# Fitting a minibinder to a LuxR family regulator

Our target is a protein from Actinomycetes, annotated as a LuxR family transcriptional regulator, and we may be looking at just one domain of it.

Here is the target sequence: MLSHSLVSLADELLADARAAHTGRSAKTLHGGRDHALRQTLLAFAAGKRTGKHESPGEATLQVLRGKVVLSTDDGVWEGTEGEYLVLPAQQHDLEAVEDAVVLLTTAVTTHSEA

And here is our starting minibinder, 92 residues long: GSVLDDPEAMKEIKKLKRFLNRHGVKLVLSPGYDRKGRKAIVVSLFAIEGKRLVFLVEWRAEYDVPVEDLIFQVMIAMAQYPGINFSFKDLQ

Here is the predicted structure of the unmutated complex.
Amino acid sequence: MLSHSLVSLADELLADARAAHTGRSAKTLHGGRDHALRQTLLAFAAGKRTGKHESPGEATLQVLRGKVVLSTDDGVWEGTEGEYLVLPAQQHDLEAVEDAVVLLTTAVTTHSEA
Amino acid sequence: GSVLDDPEAMKEIKKLKRFLNRHGVKLVLSPGYDRKGRKAIVVSLFAIEGKRLVFLVEWRAEYDVPVEDLIFQVMIAMAQYPGINFSFKDLQ
Repeated sequence: MLSHSLVSLADELLADARAAHTGRSAKTLHGGRDHALRQTLLAFAAGKRTGKHESPGEATLQVLRGKVVLSTDDGVWEGTEGEYLVLPAQQHDLEAVEDAVVLLTTAVTTHSEA
Repeated sequence: GSVLDDPEAMKEIKKLKRFLNRHGVKLVLSPGYDRKGRKAIVVSLFAIEGKRLVFLVEWRAEYDVPVEDLIFQVMIAMAQYPGINFSFKDLQ
């Protein structure tokens, strides 16, 4: 059994982001080439962003701290603590409006015969 | 401008490539276009398995992506595709 305190990790990761030159930090909670489920905790100082990219396969975003804005060519979503989004298939950019922590969950196809 | 044309950005990319190679991952950056025909940087990751390269993931970054944003995107992809656990401190 593997467990984490997301509250404690969010505190730690946000402190790391504030101290980092780039204002950003990330930590893998679960994943690997042999796992379909991938979970990564991301922390941002206010005003920082991921930059435009896409999540392969299905992905969700949970806001654990602060406020974020997710932008695509077709629209904008704003989220605060406790809010959740199924990520769009298109490229998107995630920006922290205030110091923020999010949990990114990705389900990708591992190699299979299906 | 593009990181592909910026020597200082390419120094940082070179450090990232060495770090990735130590973890059995090859990073390739090339010019290309996004789904709407806008100029983009195509970012590709491969696993290095002996003499072979095994495709992991590819995405398109904005043409003018700041190098720090590009590095962050690559590090997120490293966590998700080859499944290498690390911290950003490992790049410094």

The site spans several target strands, carrying Arg24, Thr28, Leu42 and Phe44, and nearby loops, including the stretch from Lys48 to Pro56. The binder meets it with its second helix, its second and third strands, and several loops.

Keep in mind that every structure and outcome here is computed, and nothing is measured. Each trial makes its swaps in the binder and is compared with the running best, initially the starting design.

## The helix end and the charged rim

Trial 1 makes Glu68→Ser and Gln80→Tyr, at opposite ends of the second helix. Glu68 touches target Thr22 and forms a salt bridge with Arg24, while Gln80 hydrogen-bonds to target Arg38 and Thr106. If we introduce this pair, the predicted verdict for binding is impairment. Ser68 hydrogen-bonds to target Arg24 but brings no charge, and Tyr80 lies against target Pro56, Thr106 and Val108 without the old hydrogen bonds. Either loss could be responsible.

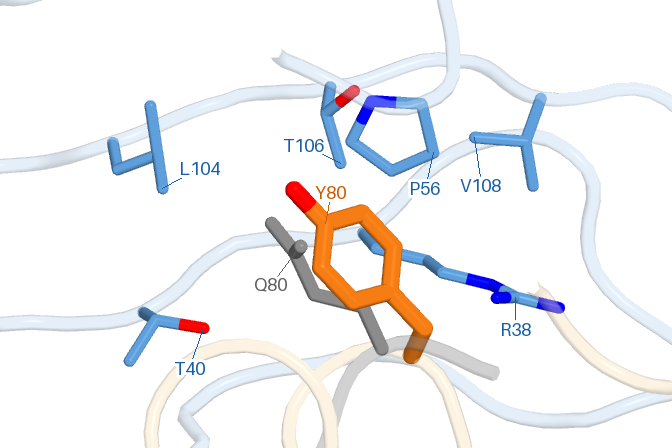
Gln80→Tyr is shown near target Arg38, Pro56, Thr106 and Val108, with the old side chain gray, the new one orange and target residues blue. Throughout, dashed lines are the polar contacts of just the one model drawn; the text follows the consensus of the predictions, so the two can differ.

Trial 2 pairs Arg35→Pro, in a loop, with Arg38→Lys, on the second strand. Arg35 only grazes target Glu54, Ala89 and Gln90, while binder Arg38 pairs with target Asp73 but sits near the similarly charged Lys52. Probably, these swaps leave the binder holding on about as tightly. Pro35 still brushes target Glu54, and Lys38 has no lasting partner. Perhaps losing an attraction and a repulsion together evens out. Ties are not carried forward.

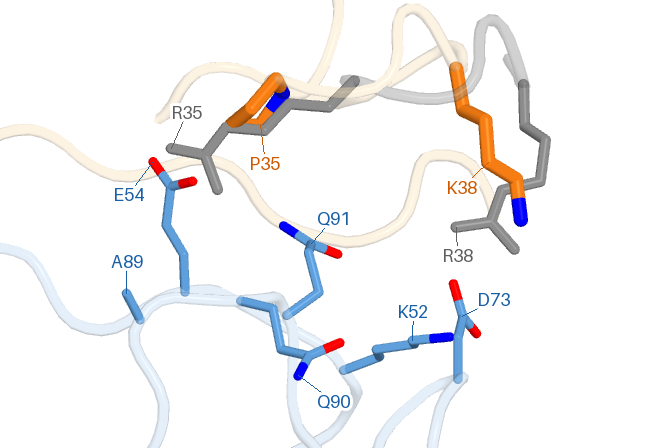
Arg35→Pro and Arg38→Lys appear with target Lys52, Glu54, Asp73 and Gln90.

Trial 3 is Glu49→Gln, on the second strand, where the glutamate forms a salt bridge with target Arg33. The variant's predicted affinity is roughly maintained. The neutral glutamine makes no persistent contact, so the bridge seems to be worth little, as is common when water competes for the charges.

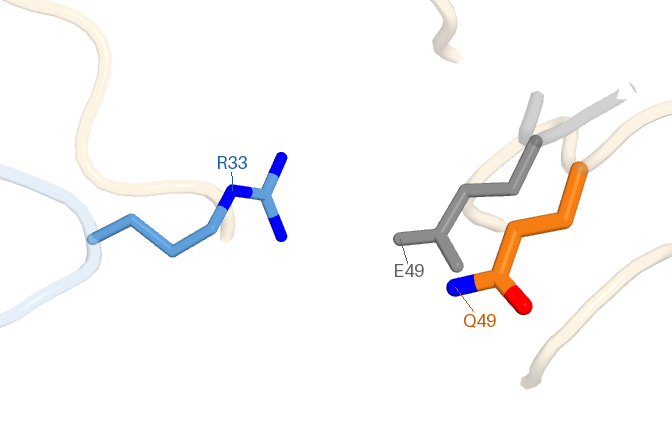
Glu49→Gln is shown with target Arg33.

## The helix face and the neighboring strands

Trial 4 shortens a helix side chain with Gln73→Asn. The glutamine hydrogen-bonds to the backbone of target Lys52 and rests against His53. With this swap, the computed verdict is impaired binding. Asn73 bonds to the backbone of target Thr50 and Gly51 instead, the binder shifts, and its salt bridges to target Asp73 disappear. The shorter reach may pull the binder into a less favorable position.

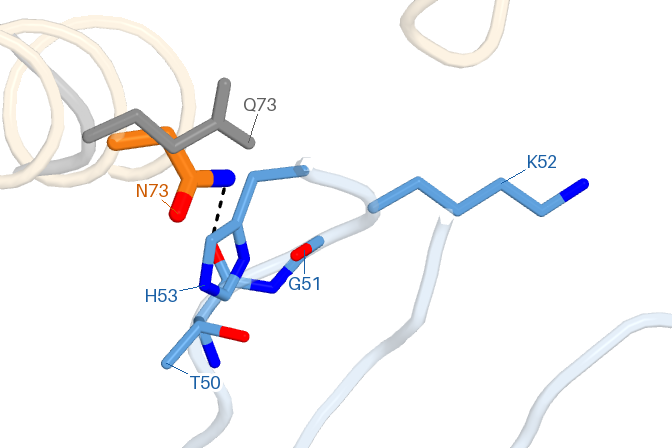
Gln73→Asn sits beside target Thr50, Gly51, Lys52 and His53.

Trial 5 combines Glu62→Arg, on the third strand, with Lys89→Ile, in a loop. Glu62 leans on target Lys52, and Lys89 just brushes target Asp16. We can expect this pair to leave binding about as tight as before. Arg62 keeps that packing and adds a backbone-to-backbone hydrogen bond, while Ile89 finds no regular partner. Since reversing the charge is tolerated, charge may matter little at position 62.

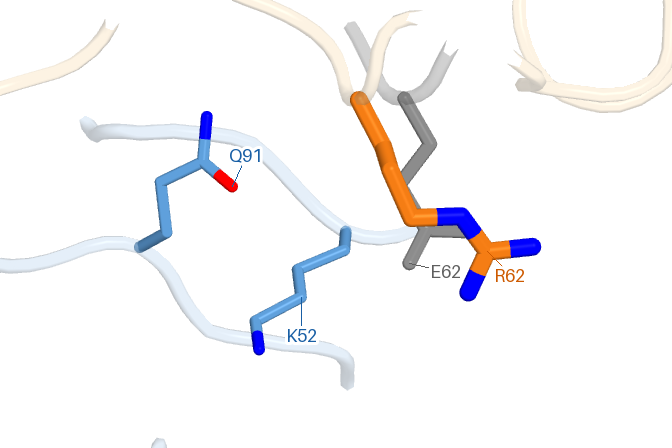
Glu62→Arg appears with target Lys52 and Gln91.

Trial 6 takes us to the helix with Phe72→Asp. The phenyl ring lies against target Arg24, Phe44 and Thr50. This variant's modelled affinity decreases. Asp72 forms a salt bridge with target Arg24, but binder Asp69 loses its own, and the contacts with target Phe44 and Thr50 go. We have apparently given up nonpolar packing just to move a charge pair.

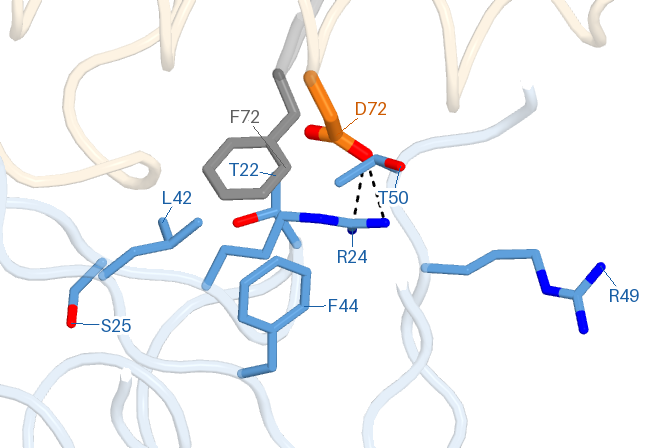
Phe72→Asp is shown among target Arg24, Leu42, Phe44 and Thr50.

Trial 7 changes two rings, with Trp59→Tyr on the third strand and Phe72→His. Trp59 touches target His53, and Phe72 sits as we just saw. If both go in, the predicted verdict is impairment. Tyr59 keeps its contact, while His72 hydrogen-bonds to target Arg24 and touches Phe44 but loses Thr50. A smaller, more polar ring may cover this patch less well, though we cannot separate the swaps.

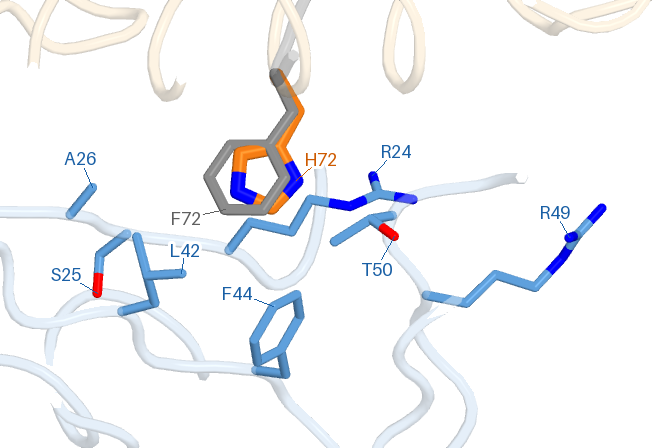
Phe72→His appears with target Arg24, Phe44 and Thr50.

Trial 8 makes Arg38→Trp and Ala61→Glu, both on strands. Binder Arg38 pairs with target Asp73, and Ala61 skims target Lys52. Probably, these swaps leave the binder holding less tightly. Neither new residue settles on the target, and binder Trp59 loses target His53. That contact and the salt bridge also went in trial 2 without evident cost, so the contacts do not explain this result.

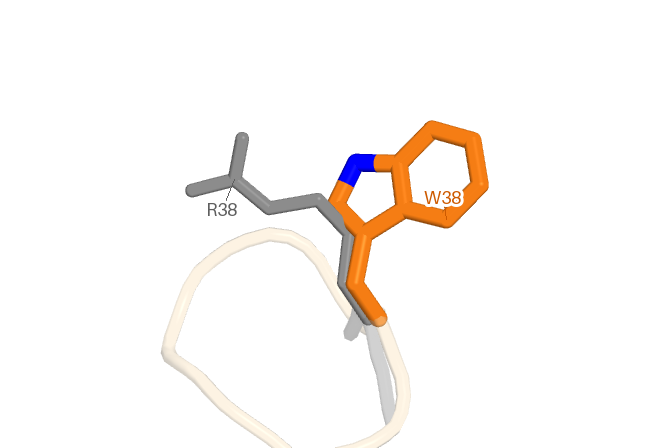
Arg38→Trp is shown with the old binder laid onto the new pose and no target residue close enough to draw.

Trial 9, Glu49→Asp, shortens the side chain that pairs with target Arg33. The variant's computed affinity is essentially maintained. Aspartate keeps the charge but makes no stable contact, again suggesting that this bridge is dispensable.

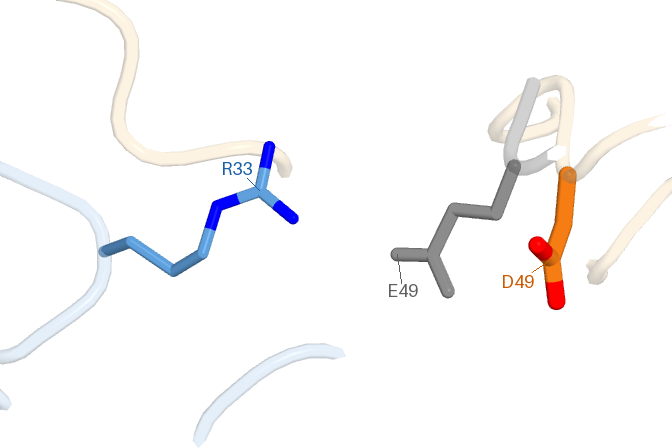
Glu49→Asp is shown with target Arg33.

Trial 10 combines Phe72→Lys with Phe88→Thr. The first ring covers target Arg24, Phe44 and Thr50, and the second, in a loop, lies on target Ser25 and Ala26. With these introduced, the predicted verdict is severe impairment. No reliable binding arrangement emerges, so we have no new contacts to read. Lysine might be repelled by target Arg24, but losing either ring could contribute.

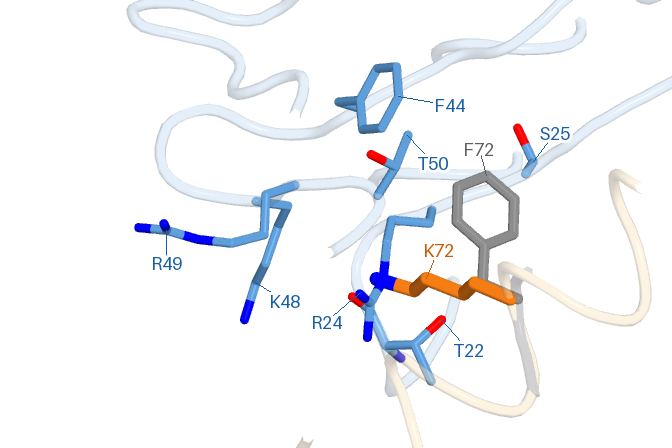
Phe72→Lys is shown with the variant laid onto the earlier design's pose, near target Arg24, Phe44 and Arg49.

Trial 11 makes Glu49→Tyr, at the bridge to target Arg33, and Phe72→Leu, at the patch around target Phe44. The pair probably leaves the binder attached less tightly. Tyr49 hydrogen-bonds to target Arg33, and Leu72 keeps the ring's partners. Position 49 has tolerated other swaps, so I suspect that leucine cannot match a flat aromatic face, although this trial does not isolate it.

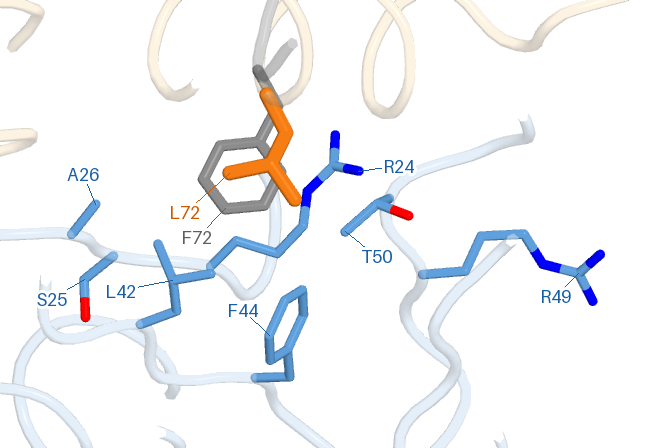
Phe72→Leu sits among target Arg24, Leu42, Phe44 and Thr50.

## The loops and the adjoining helix

Trial 12 is Tyr81→Asn, just past the helix, where the tyrosine rests on target Pro56 and Val108. The variant's predicted affinity increases, and it becomes the running best. Asn81 only grazes target Gly32 and Arg33, but elsewhere binder Asp34 gains contact with target Gln91, and binder Arg35 and Lys36 with target Gln90. Removing the bulky ring may let the whole binder settle more comfortably.

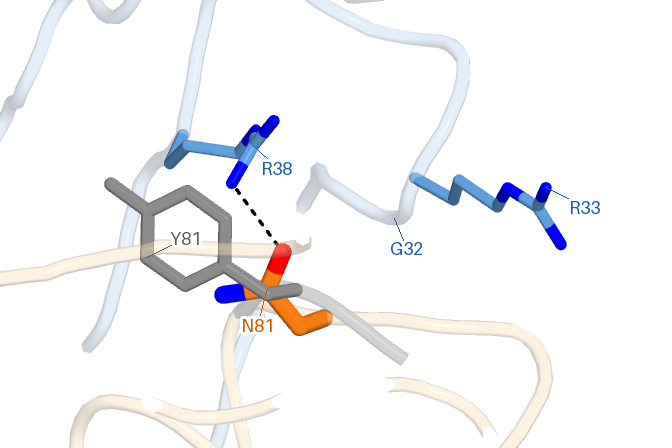
Tyr81→Asn is shown near target Gly32, Arg33 and Arg38, with the old binder laid onto the new pose.

Trial 13 adds Arg35→Lys and Phe72→Leu to that design. Arg35 now lies against target Glu54, Ala89 and Gln90, with hydrogen bonds to Glu54 and Ala89, while Phe72 keeps its usual patch. If both swaps are made, the computed verdict is a large impairment. Lys35 loses hold of the target, whereas Leu72 retains the ring's neighbors. Lysine lacks arginine's broad, flat tip, and that loss may compound a poorer fit at position 72.

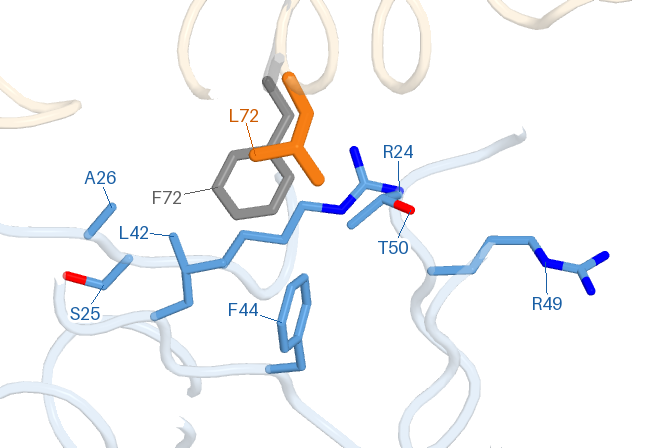
Phe72→Leu appears with target Arg24, Ser25, Phe44 and Thr50.

Trial 14 makes Gln80→Asn and Phe88→Asp. In the running best, Gln80 hydrogen-bonds to target Thr28, Gly32 and Thr40, and Phe88 lies on target Arg24 and Ser25. Probably, these swaps leave the binder gripping more tightly, so both are carried forward. Asn80 keeps the bonds to target Gly32 and Thr40, while Asp88 hydrogen-bonds to the backbone of target His21 and Thr22. A carboxylate suits exposed backbone amides, which could explain the gain, but the credit belongs to the pair.

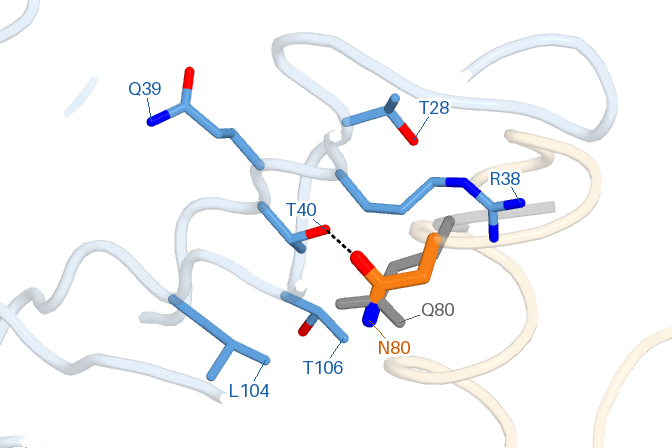
Gln80→Asn is shown with target Thr28, Arg38 and Thr40.

## The strand edge and the helix flanks

Trial 15 combines Glu62→Ala with Met75→Gln. Glu62 touches target Lys52 and pairs with its backbone, and Met75, on the helix, rests on target Ser25 and Ala26. The variant's modelled affinity increases, making it the running best. Ala62 keeps the same contacts, Gln75 only skims the surface, and binder Val65 and Glu68 gain packing against target Gly51 and Arg24, respectively. Backbone pairing needs no long side chain, and either swap may let neighboring residues sit closer.

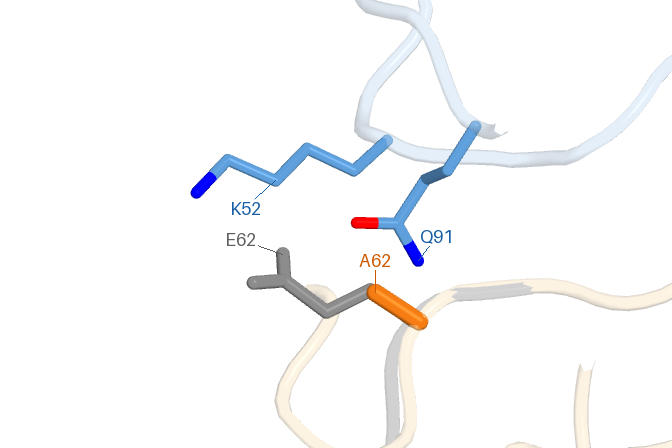
Glu62→Ala appears with target Lys52 and Gln91.

Trial 16 makes Val57→Met, on the third strand, and Asp69→Met, on the helix. Val57 touches target Pro56, while Asp69 forms a salt bridge with target Arg24 and touches Thr50 and Gly51. With these introduced, the predicted verdict is impairment. Met57 still meets target Pro56, and Met69 lies along target Arg49, Thr50 and Gly51. The lost salt bridge is a plausible cause, though added bulk at position 57 could also matter.

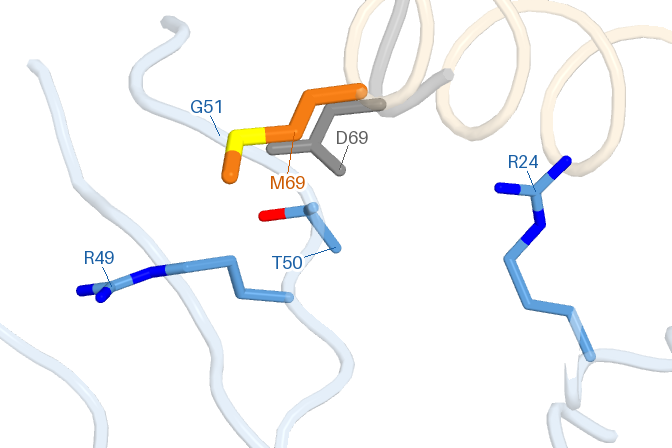
Asp69→Met is shown with target Arg24, Arg49, Thr50 and Gly51.

Trial 17 is Ala79→His, at a helix position whose backbone hydrogen-bonds to target Thr28. This swap probably leaves the binder holding less tightly. His79 keeps that bond and adds another to the backbone of target Ala26. However, binder Asn81 loses its bond to target Arg33, and binder Asn85 comes off target Lys27, so the larger side chain may disturb the following loop.

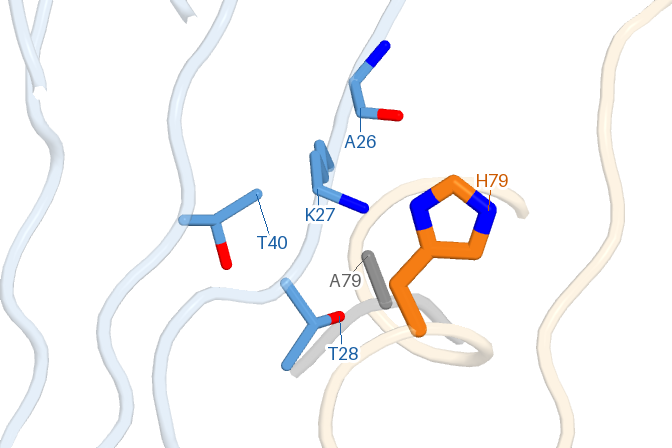
Ala79→His sits near target Ala26, Lys27, Thr28 and Thr40.

## What this target wants

Our overall best comes from trial 15. It carries Glu62→Ala, Met75→Gln, Gln80→Asn, Tyr81→Asn and Phe88→Asp, and is predicted to bind far better than the start.

Here is its sequence: GSVLDDPEAMKEIKKLKRFLNRHGVKLVLSPGYDRKGRKAIVVSLFAIEGKRLVFLVEWRAAYDVPVEDLIFQVQIAMANNPGINFSDKDLQ

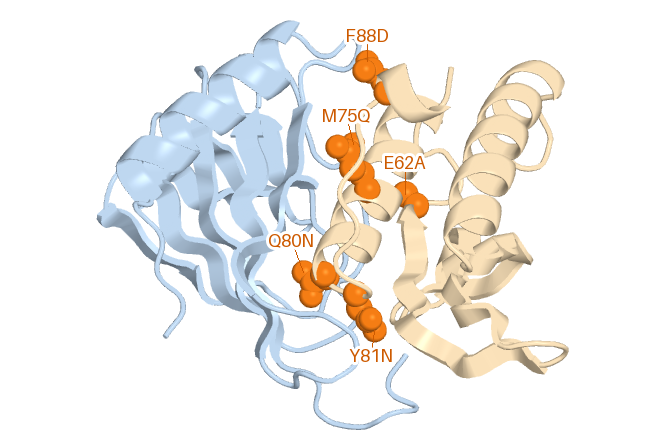
The whole final complex shows the target in pale blue and the binder in pale orange, with side chains that differ from the start as orange spheres.

So what do the predictions favor? On the binder's helix, they favor Phe72 against target Arg24, Phe44 and Thr50. Every variant replacing it fares worse, although only aspartate is tried alone. Nearby, they favor the reach of Gln73, the small size of Ala79 and, judging from paired swaps, acidic residues at 68 and 69 facing target Arg24. Binder Ile76 covers target Leu42 but goes untested.

Beyond the helix, they favor a small polar asparagine over tyrosine at binder position 81. Paired swaps also support Asn80 with Asp88, Ala62 with Gln75, and keeping Arg35 against target Glu54 and Ala89. Charge at binder positions 49 and 62 seems to matter little.

They caution us against giving up the ring at 72, shortening 73, adding bulk from 79 to 81, or removing the negative charges that face target Arg24.